User: What is the target, and where does the binder sit on it?

Target: MALYYDLPVYRDTYALVLMLFKFTKEFPKEFKYSLAENMRRDALVLVRAIYRANKAENKQRELEDFMDGFELLKLEIRLCVDMKLLPMRKQAQLSALMGRIGRQVTGWKKANR

Starting binder: NKEEEEKILDEKRDQLDDMVEEFGAKLFAGELKSDEKFEKEFQKIEDRMAELQAEIDEYLAKQ

Structure prediction before any mutation:
Amino acid sequence: MALYYDLPVYRDTYALVLMLFKFTKEFPKEFKYSLAENMRRDALVLVRAIYRANKAENKQRELEDFMDGFELLKLEIRLCVDMKLLPMRKQAQLSALMGRIGRQVTGWKKANR
Amino acid sequence: NKEEEEKILDEKRDQLDDMVEEFGAKLFAGELKSDEKFEKEFQKIEDRMAELQAEIDEYLAKQ
Repeated sequence: MALYYDLPVYRDTYALVLMLFKFTKEFPKEFKYSLAENMRRDALVLVRAIYRANKAENKQRELEDFMDGFELLKLEIRLCVDMKLLPMRKQAQLSALMGRIGRQVTGWKKANR
Repeated sequence: NKEEEEKILDEKRDQLDDMVEEFGAKLFAGELKSDEKFEKEFQKIEDRMAELQAEIDEYLAKQ
């Protein structure tokens, strides 16, 4: 039987976590222990939200929590770009992956109304 | 010794990276099928992040 590890959104969300951990690792001191740590935590809770949504009978709450955290992470990434903490190439990689995740979660929410 | 404290914090951030990679390996190998197993492994990461955050907060309060 297909389980959580077969879900594309699960793999993509975990990949996002790894990408953000990598991209924020060498941030300057002013951001390393503040913004970077917040982004890492905010990304990790998205993985848990996917797991809980997959197991929940009523998935709408968990998927809404996912989307709220996802939008926060987008804002944090935009801030990184504006502060020149992320070059355009890394921002593009994040945007592509997050676009794929967003479509998957939106489709999942609609399928489980 | 500001630089030495930062080096220690960065080493702990590296250890956290390793924990997240190990978690992913278990997750996608299908080793975390039960709620108990998933939450236990995820809690280890959350606990380590909370410990690191407390050490960061203490470091920043000294600045």

Advisor: The target is a bacterial bAvd-like domain-containing protein. Its site is mostly helical, with tyrosines and hydrophobic residues among many lysines and arginines. The 63-residue minibinder lays two helices and a connecting loop across it. All structures and outcomes here are computed, and none is backed by experiment.

User: What if binder Arg13 goes to Asp and Asp17 to Gln?

Advisor: Arg13 hydrogen-bonds to the target backbone at Thr24 and Lys25 and pairs with Glu37, while Asp17 pairs with target Lys25. The predicted effect is negative. Gln17 rests on target Phe21, and Asp13 pairs with target Arg40 but lies near Glu37. Lost bonds and charge repulsion may both contribute.

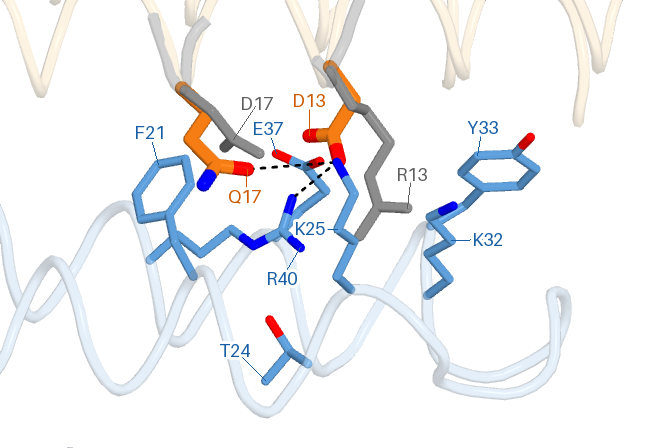
Arg13 to Asp and Asp17 to Gln near target Phe21, Glu37 and Arg40, with old side chains gray, new ones orange and target residues blue. Only one of the repeated predictions is pictured each time, with dashes for its possible hydrogen bonds; a bond that most other predictions lack is treated as absent in the text.

User: How about Glu6 to Tyr with Leu9 to Val?

Advisor: Both original residues lie against target Tyr33, and Glu6 forms a salt bridge with target Lys29. The result is a large predicted loss. Tyr6 hydrogen-bonds to target Lys32, but the bridge goes, as do binder Arg13's bonds to Thr24 and Lys25, which probably loosens this end.

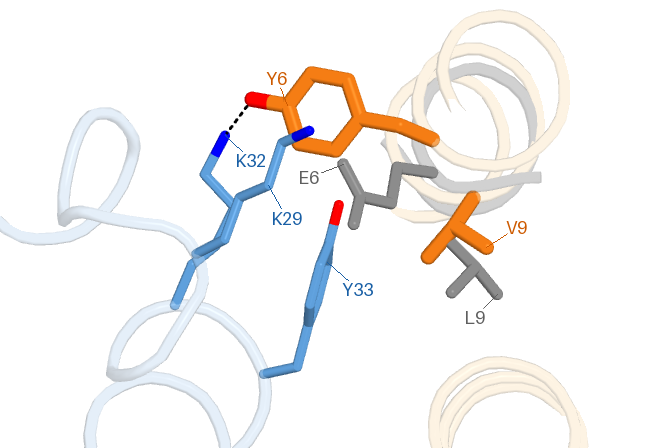
Glu6 to Tyr and Leu9 to Val beside target Lys29, Lys32 and Tyr33.

User: And Glu6 to Asp with Glu21 to Gln?

Advisor: Glu6 contacts target Lys29 and Tyr33, whereas Glu21 only grazes target Tyr14 and Leu18. Predicted binding is about the same. Asp6 pairs with target Lys32 and bonds to Tyr33, suggesting that an acid here can use either lysine.

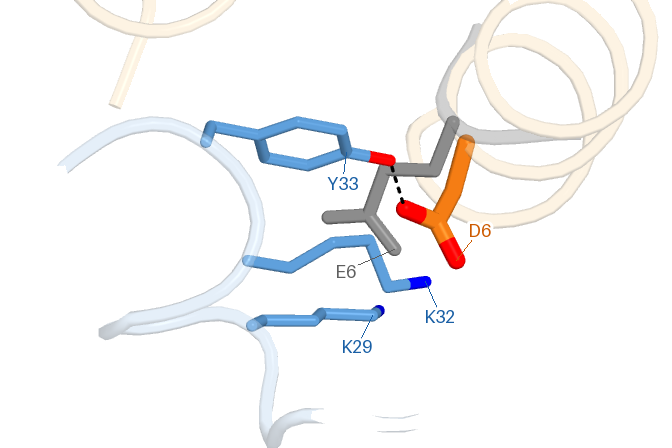
Glu6 to Asp with target Lys29, Lys32 and Tyr33.

User: What do Leu9 to Trp and Phe42 to Trp do?

Advisor: Leu9 touches target Tyr33, and Phe42 covers target Leu44 and Arg48. This is a far poorer predicted binder, with no reliable placement on the target. Bulk may be the trouble, but neither change can be singled out.

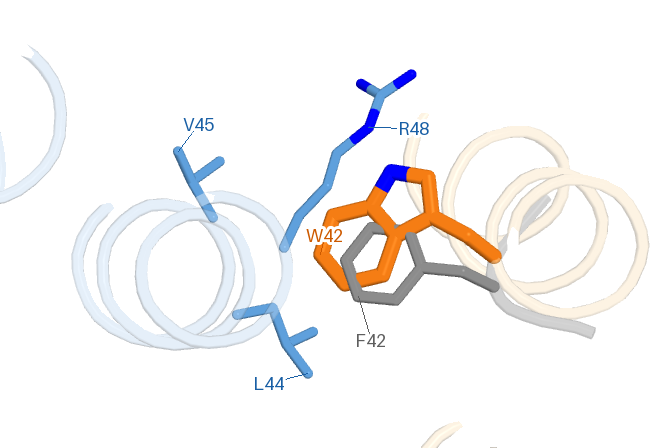
Phe42 to Trp near target Leu44, Val45 and Arg48.

User: Suppose Phe42 to Trp comes with Glu21 to Gly?

Advisor: Phe42 sits on target Leu44 and Arg48, while Glu21 is peripheral. The pair is expected to reduce affinity. Trp42 also reaches target Val47, but binder contacts with target Tyr5, Tyr51 and Arg52 are lost. The larger ring may shift the binder, or glycine may weaken its helix.

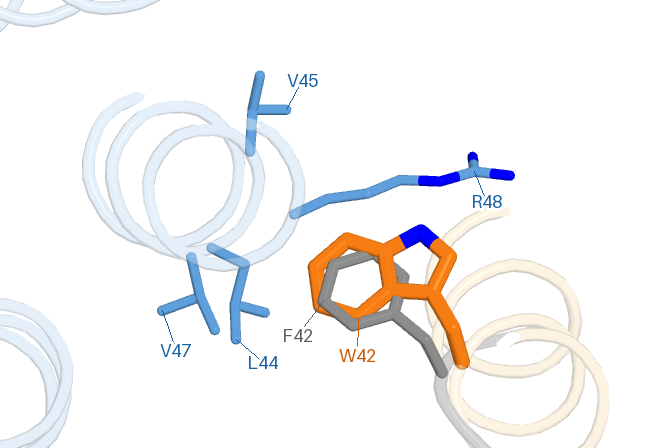
Phe42 to Trp among target Leu44, Val47 and Arg48.

User: What about Leu9 to Gln and Glu46 to Leu?

Advisor: Leu9 meets target Tyr33, and Glu46 pairs with target Arg48. The predicted effect is neutral. Gln9 keeps the tyrosine contact and Leu46 makes little contact, so that salt bridge seems dispensable.

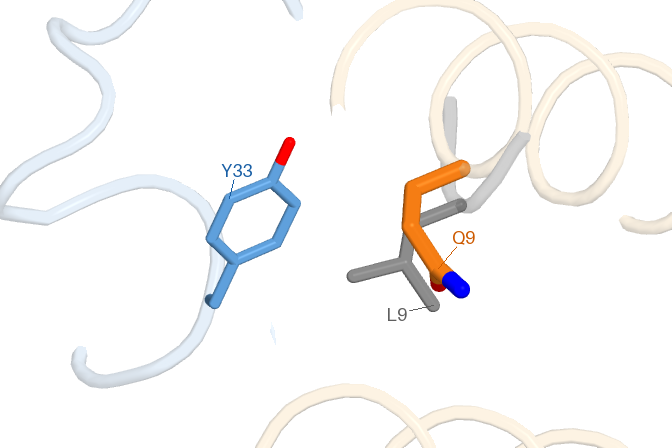
Leu9 to Gln next to target Tyr33.

User: How does a round with Glu31 to Val and Phe38 to Tyr go?

Advisor: Glu31, in the loop, skims target Tyr4, and Phe38 leans on target Arg48 and Tyr51. The predicted effect is strongly negative. No dependable bound structure emerges, so contacts cannot explain it.

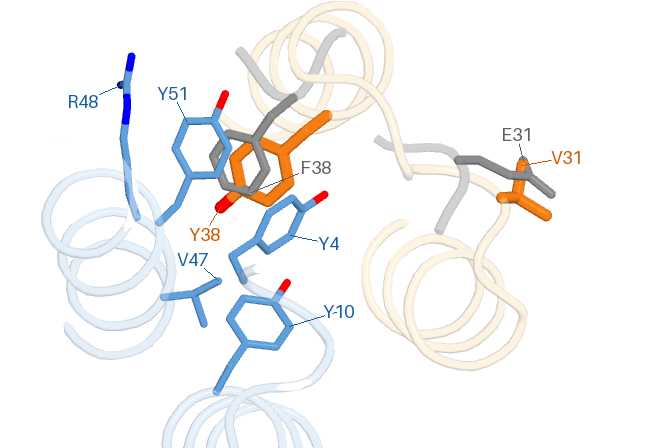
Phe38 to Tyr and Glu31 to Val near target Tyr4, Arg48 and Tyr51.

User: And Leu32 to Phe with Ser34 to Asp?

Advisor: These loop residues make backbone hydrogen bonds with target Tyr4 and Tyr51, respectively. Predicted affinity hardly moves. Asp34 loses its bond, but Phe32 bonds to both tyrosines and lies against Tyr4, perhaps compensating.

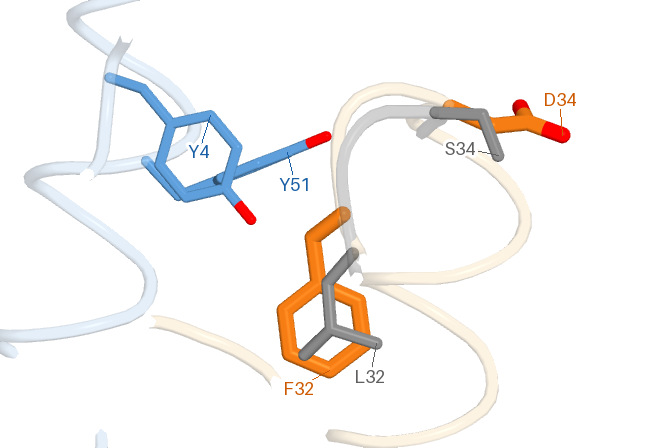
Leu32 to Phe and Ser34 to Asp with target Tyr4 and Tyr51.

User: What follows from Gly30 to Tyr and Phe42 to Arg?

Advisor: Gly30 scarcely reaches target Tyr4 and Tyr5, while Phe42 rests on target Leu44 and Arg48. These changes are expected to hurt badly, and the binder's placement becomes uncertain. Target Arg48 could repel the new arginine, though losing the loop glycine may also matter.

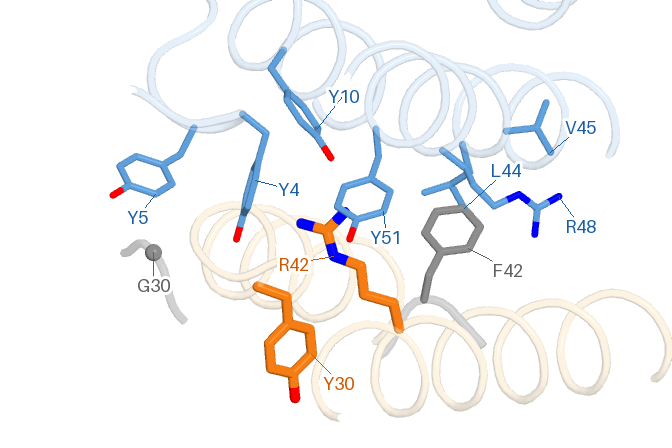
Phe42 to Arg and Gly30 to Tyr, overlaid on the earlier pose, near target Tyr4, Leu44 and Arg48.

User: What about Leu27 to Ser and Lys33 to Ala?

Advisor: Leu27 nestles against target Tyr4 and Tyr10, and Lys33 has a backbone bond with Tyr4. This is a predicted gain, and it replaces the start as the best design so far. Ser27 hydrogen-bonds with both tyrosines, Ala33 makes little contact, and binder Phe38 now touches both too. The smaller serine plausibly makes room, although the changes are not tested separately.

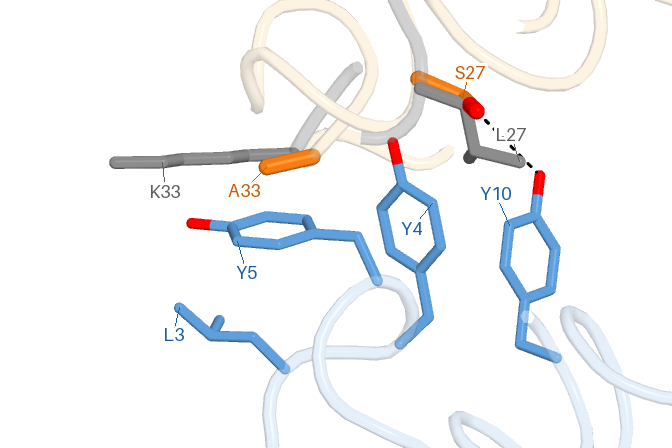
Leu27 to Ser and Lys33 to Ala beside target Tyr4 and Tyr10.

User: On that design, what do Met49 to Gln and Ile56 to Val do?

Advisor: Met49 spans target Arg40, Arg41 and Leu44, and Ile56 touches target Tyr33 and Glu37. The prediction is essentially level, so neither is kept. Gln49 retains only Arg41 and Val56 only Tyr33. A new bridge from binder Glu39 to target Arg48 may offset the thinner packing.

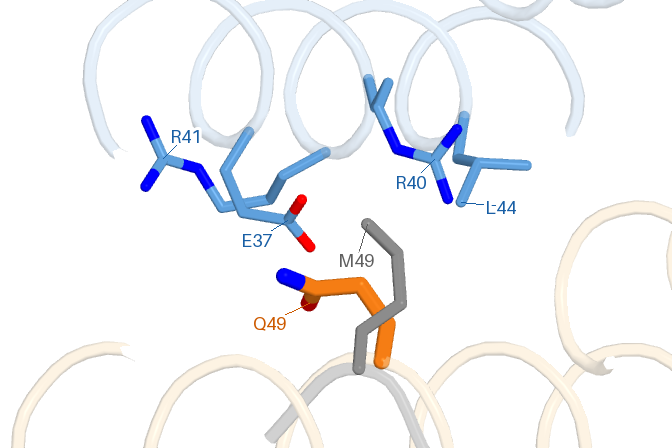
Met49 to Gln near target Arg40, Arg41 and Leu44.

User: And Asp17 to Asn with Glu46 to Met?

Advisor: In this design Asp17 pairs with target Lys25 and Arg40, and Glu46 with target Arg48. The changes are expected to enhance affinity, and both join the best design so far. Asn17 lies on target Phe21, Met46 brushes target Leu44 and its neighbors, and binder Arg13 adds packing against target Glu37. Neutral side chains may be easier to shield from water beside this hydrophobic patch.

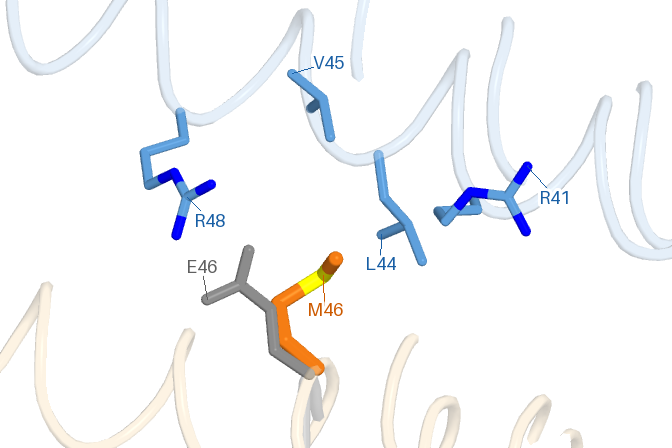
Glu46 to Met with target Arg41, Leu44, Val45 and Arg48.

User: From there, how do Asp10 to Ser and Phe42 to Lys fare?

Advisor: Asp10 bonds to target Lys32 and Tyr33, and Phe42 covers target Leu44 and Arg48. The predicted loss is severe, leaving no trustworthy pose. Removing the acid or putting a positive charge near Arg48 could each be responsible.

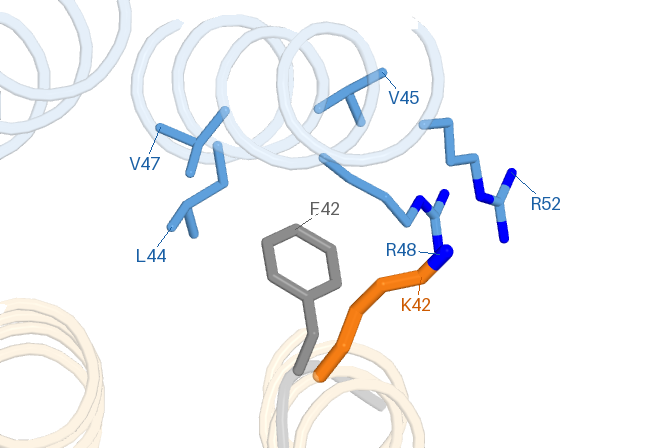
Phe42 to Lys, overlaid on the earlier pose, near target Leu44, Arg48 and Arg52.

User: What about Glu21 to Lys and Ile45 to Val?

Advisor: Glu21 grazes target Tyr14 and Leu18, and Ile45 target Leu44. Predicted binding holds steady, and neither is kept. Both replacements stay marginal to the interface, which probably explains the tolerance.

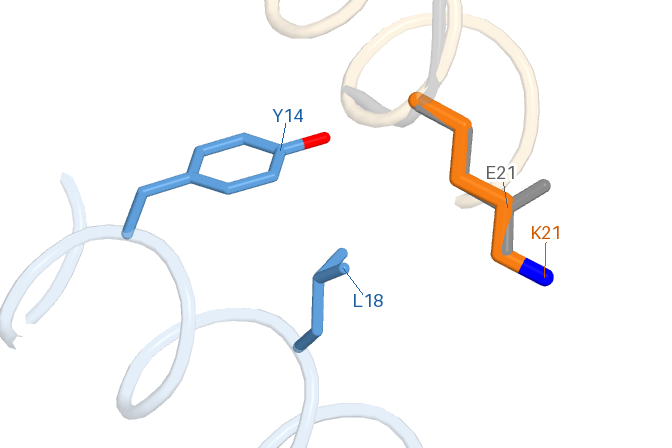
Glu21 to Lys beside target Tyr14 and Leu18.

User: And Leu9 to Val with Arg13 to Lys?

Advisor: Leu9 touches target Tyr33, while Arg13 links target Glu37 to the backbone of Thr24 and Lys25. This is a poorer predicted binder. Val9 keeps its contact, and Lys13 keeps the salt bridge but trades two backbone partners for one, target Lys32. Lysine likely cannot match the bonding of arginine's branched tip.

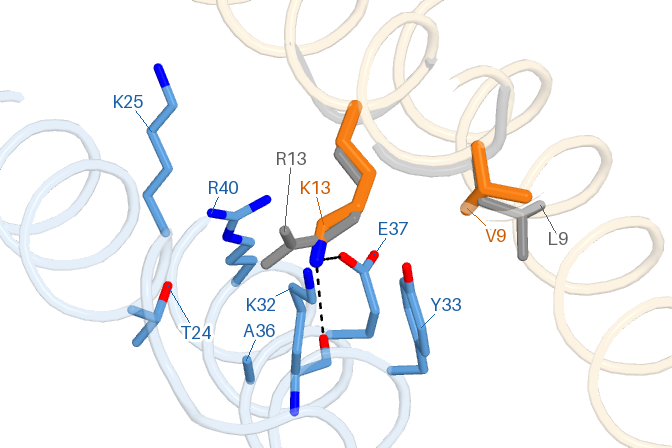
Arg13 to Lys and Leu9 to Val near target Thr24, Lys25, Tyr33 and Glu37.

User: What happens with Leu16 to Arg and Leu32 to Ile?

Advisor: Leu16 sits against target Phe21, and Leu32 has a backbone bond with target Tyr4. The round is expected to reduce affinity sharply. Ile32 preserves its bond. Arg16 still touches Phe21 but crowds target Arg40, and binder Asp10 loses its bridge to target Lys32. Charge repulsion is a plausible cause.

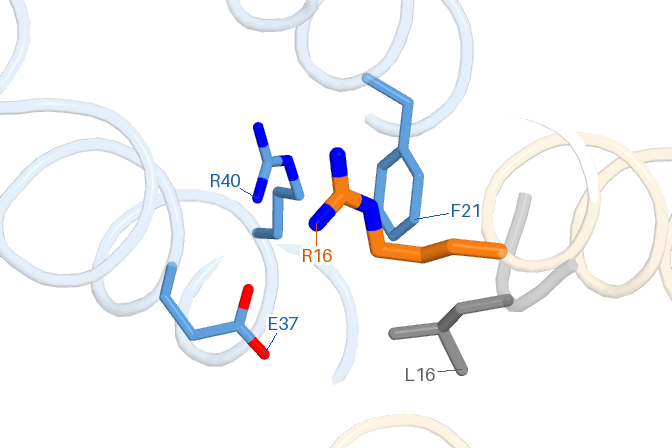
Leu16 to Arg with target Phe21, Glu37 and Arg40.

User: How about Glu21 to Lys with Phe38 to Tyr?

Advisor: Glu21 makes little contact, while Phe38 touches target Tyr4, Tyr10, Arg48 and Tyr51. There is no clear predicted difference, so neither is kept. Lys21 stays peripheral, and Tyr38 trades packing on Arg48 for a hydrogen bond to Tyr10. The earlier loss with Tyr38 may therefore reflect Val31, or the different surroundings when binder Leu27 is present.

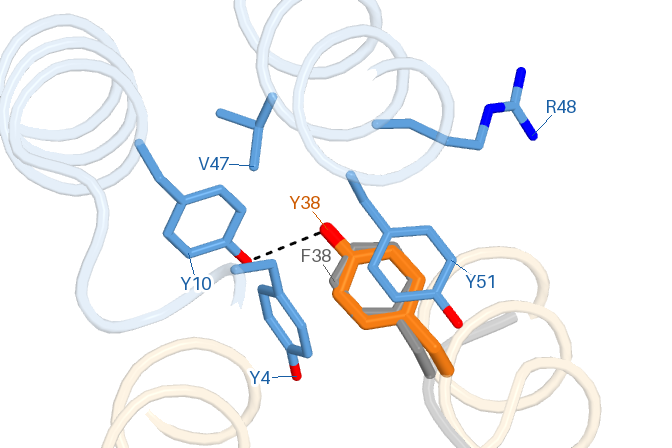
Phe38 to Tyr among target Tyr4, Tyr10, Arg48 and Tyr51.

User: Which design is best overall?

Advisor: The one carrying Leu27 to Ser, Lys33 to Ala, Asp17 to Asn and Glu46 to Met. It is a far better predicted binder than the start, with a confidently modelled interface.

Final binder: NKEEEEKILDEKRDQLNDMVEEFGAKSFAGELASDEKFEKEFQKIMDRMAELQAEIDEYLAKQ

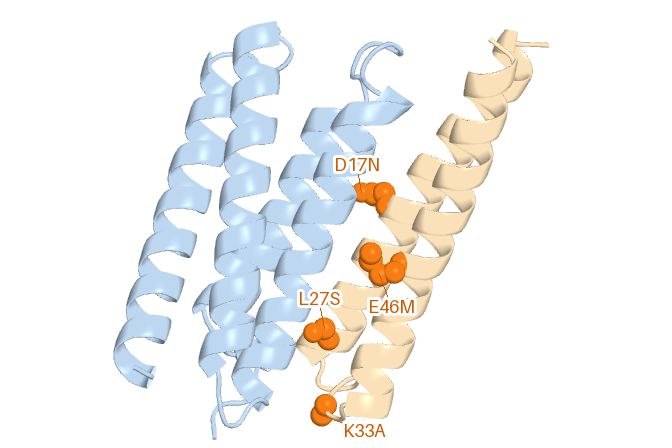
The final complex, with the target pale blue, the binder pale orange and side chains that differ from the start as orange spheres.

User: So what does this target want from a binder?

Advisor: The predictions favor a hydrophobic center: binder Leu16 and Val20 on target Phe21, Phe42 on target Leu44 and Arg48, and Phe28 and Phe38 among the target's tyrosines. At one end, they favor acids at binder positions 6 and 10 facing target lysines, with Arg13 bonding to the target backbone. They also favor small, polar Ser27 together with Ala33, and neutral Asn17 together with Met46. Binder position 21 tolerates varied polar side chains.

They disfavor positive charge at binder positions 16 and 42, near target arginines, as well as tryptophan at 42 and replacing Arg13. Because the changes come in pairs, each of these single-position lessons remains an inference.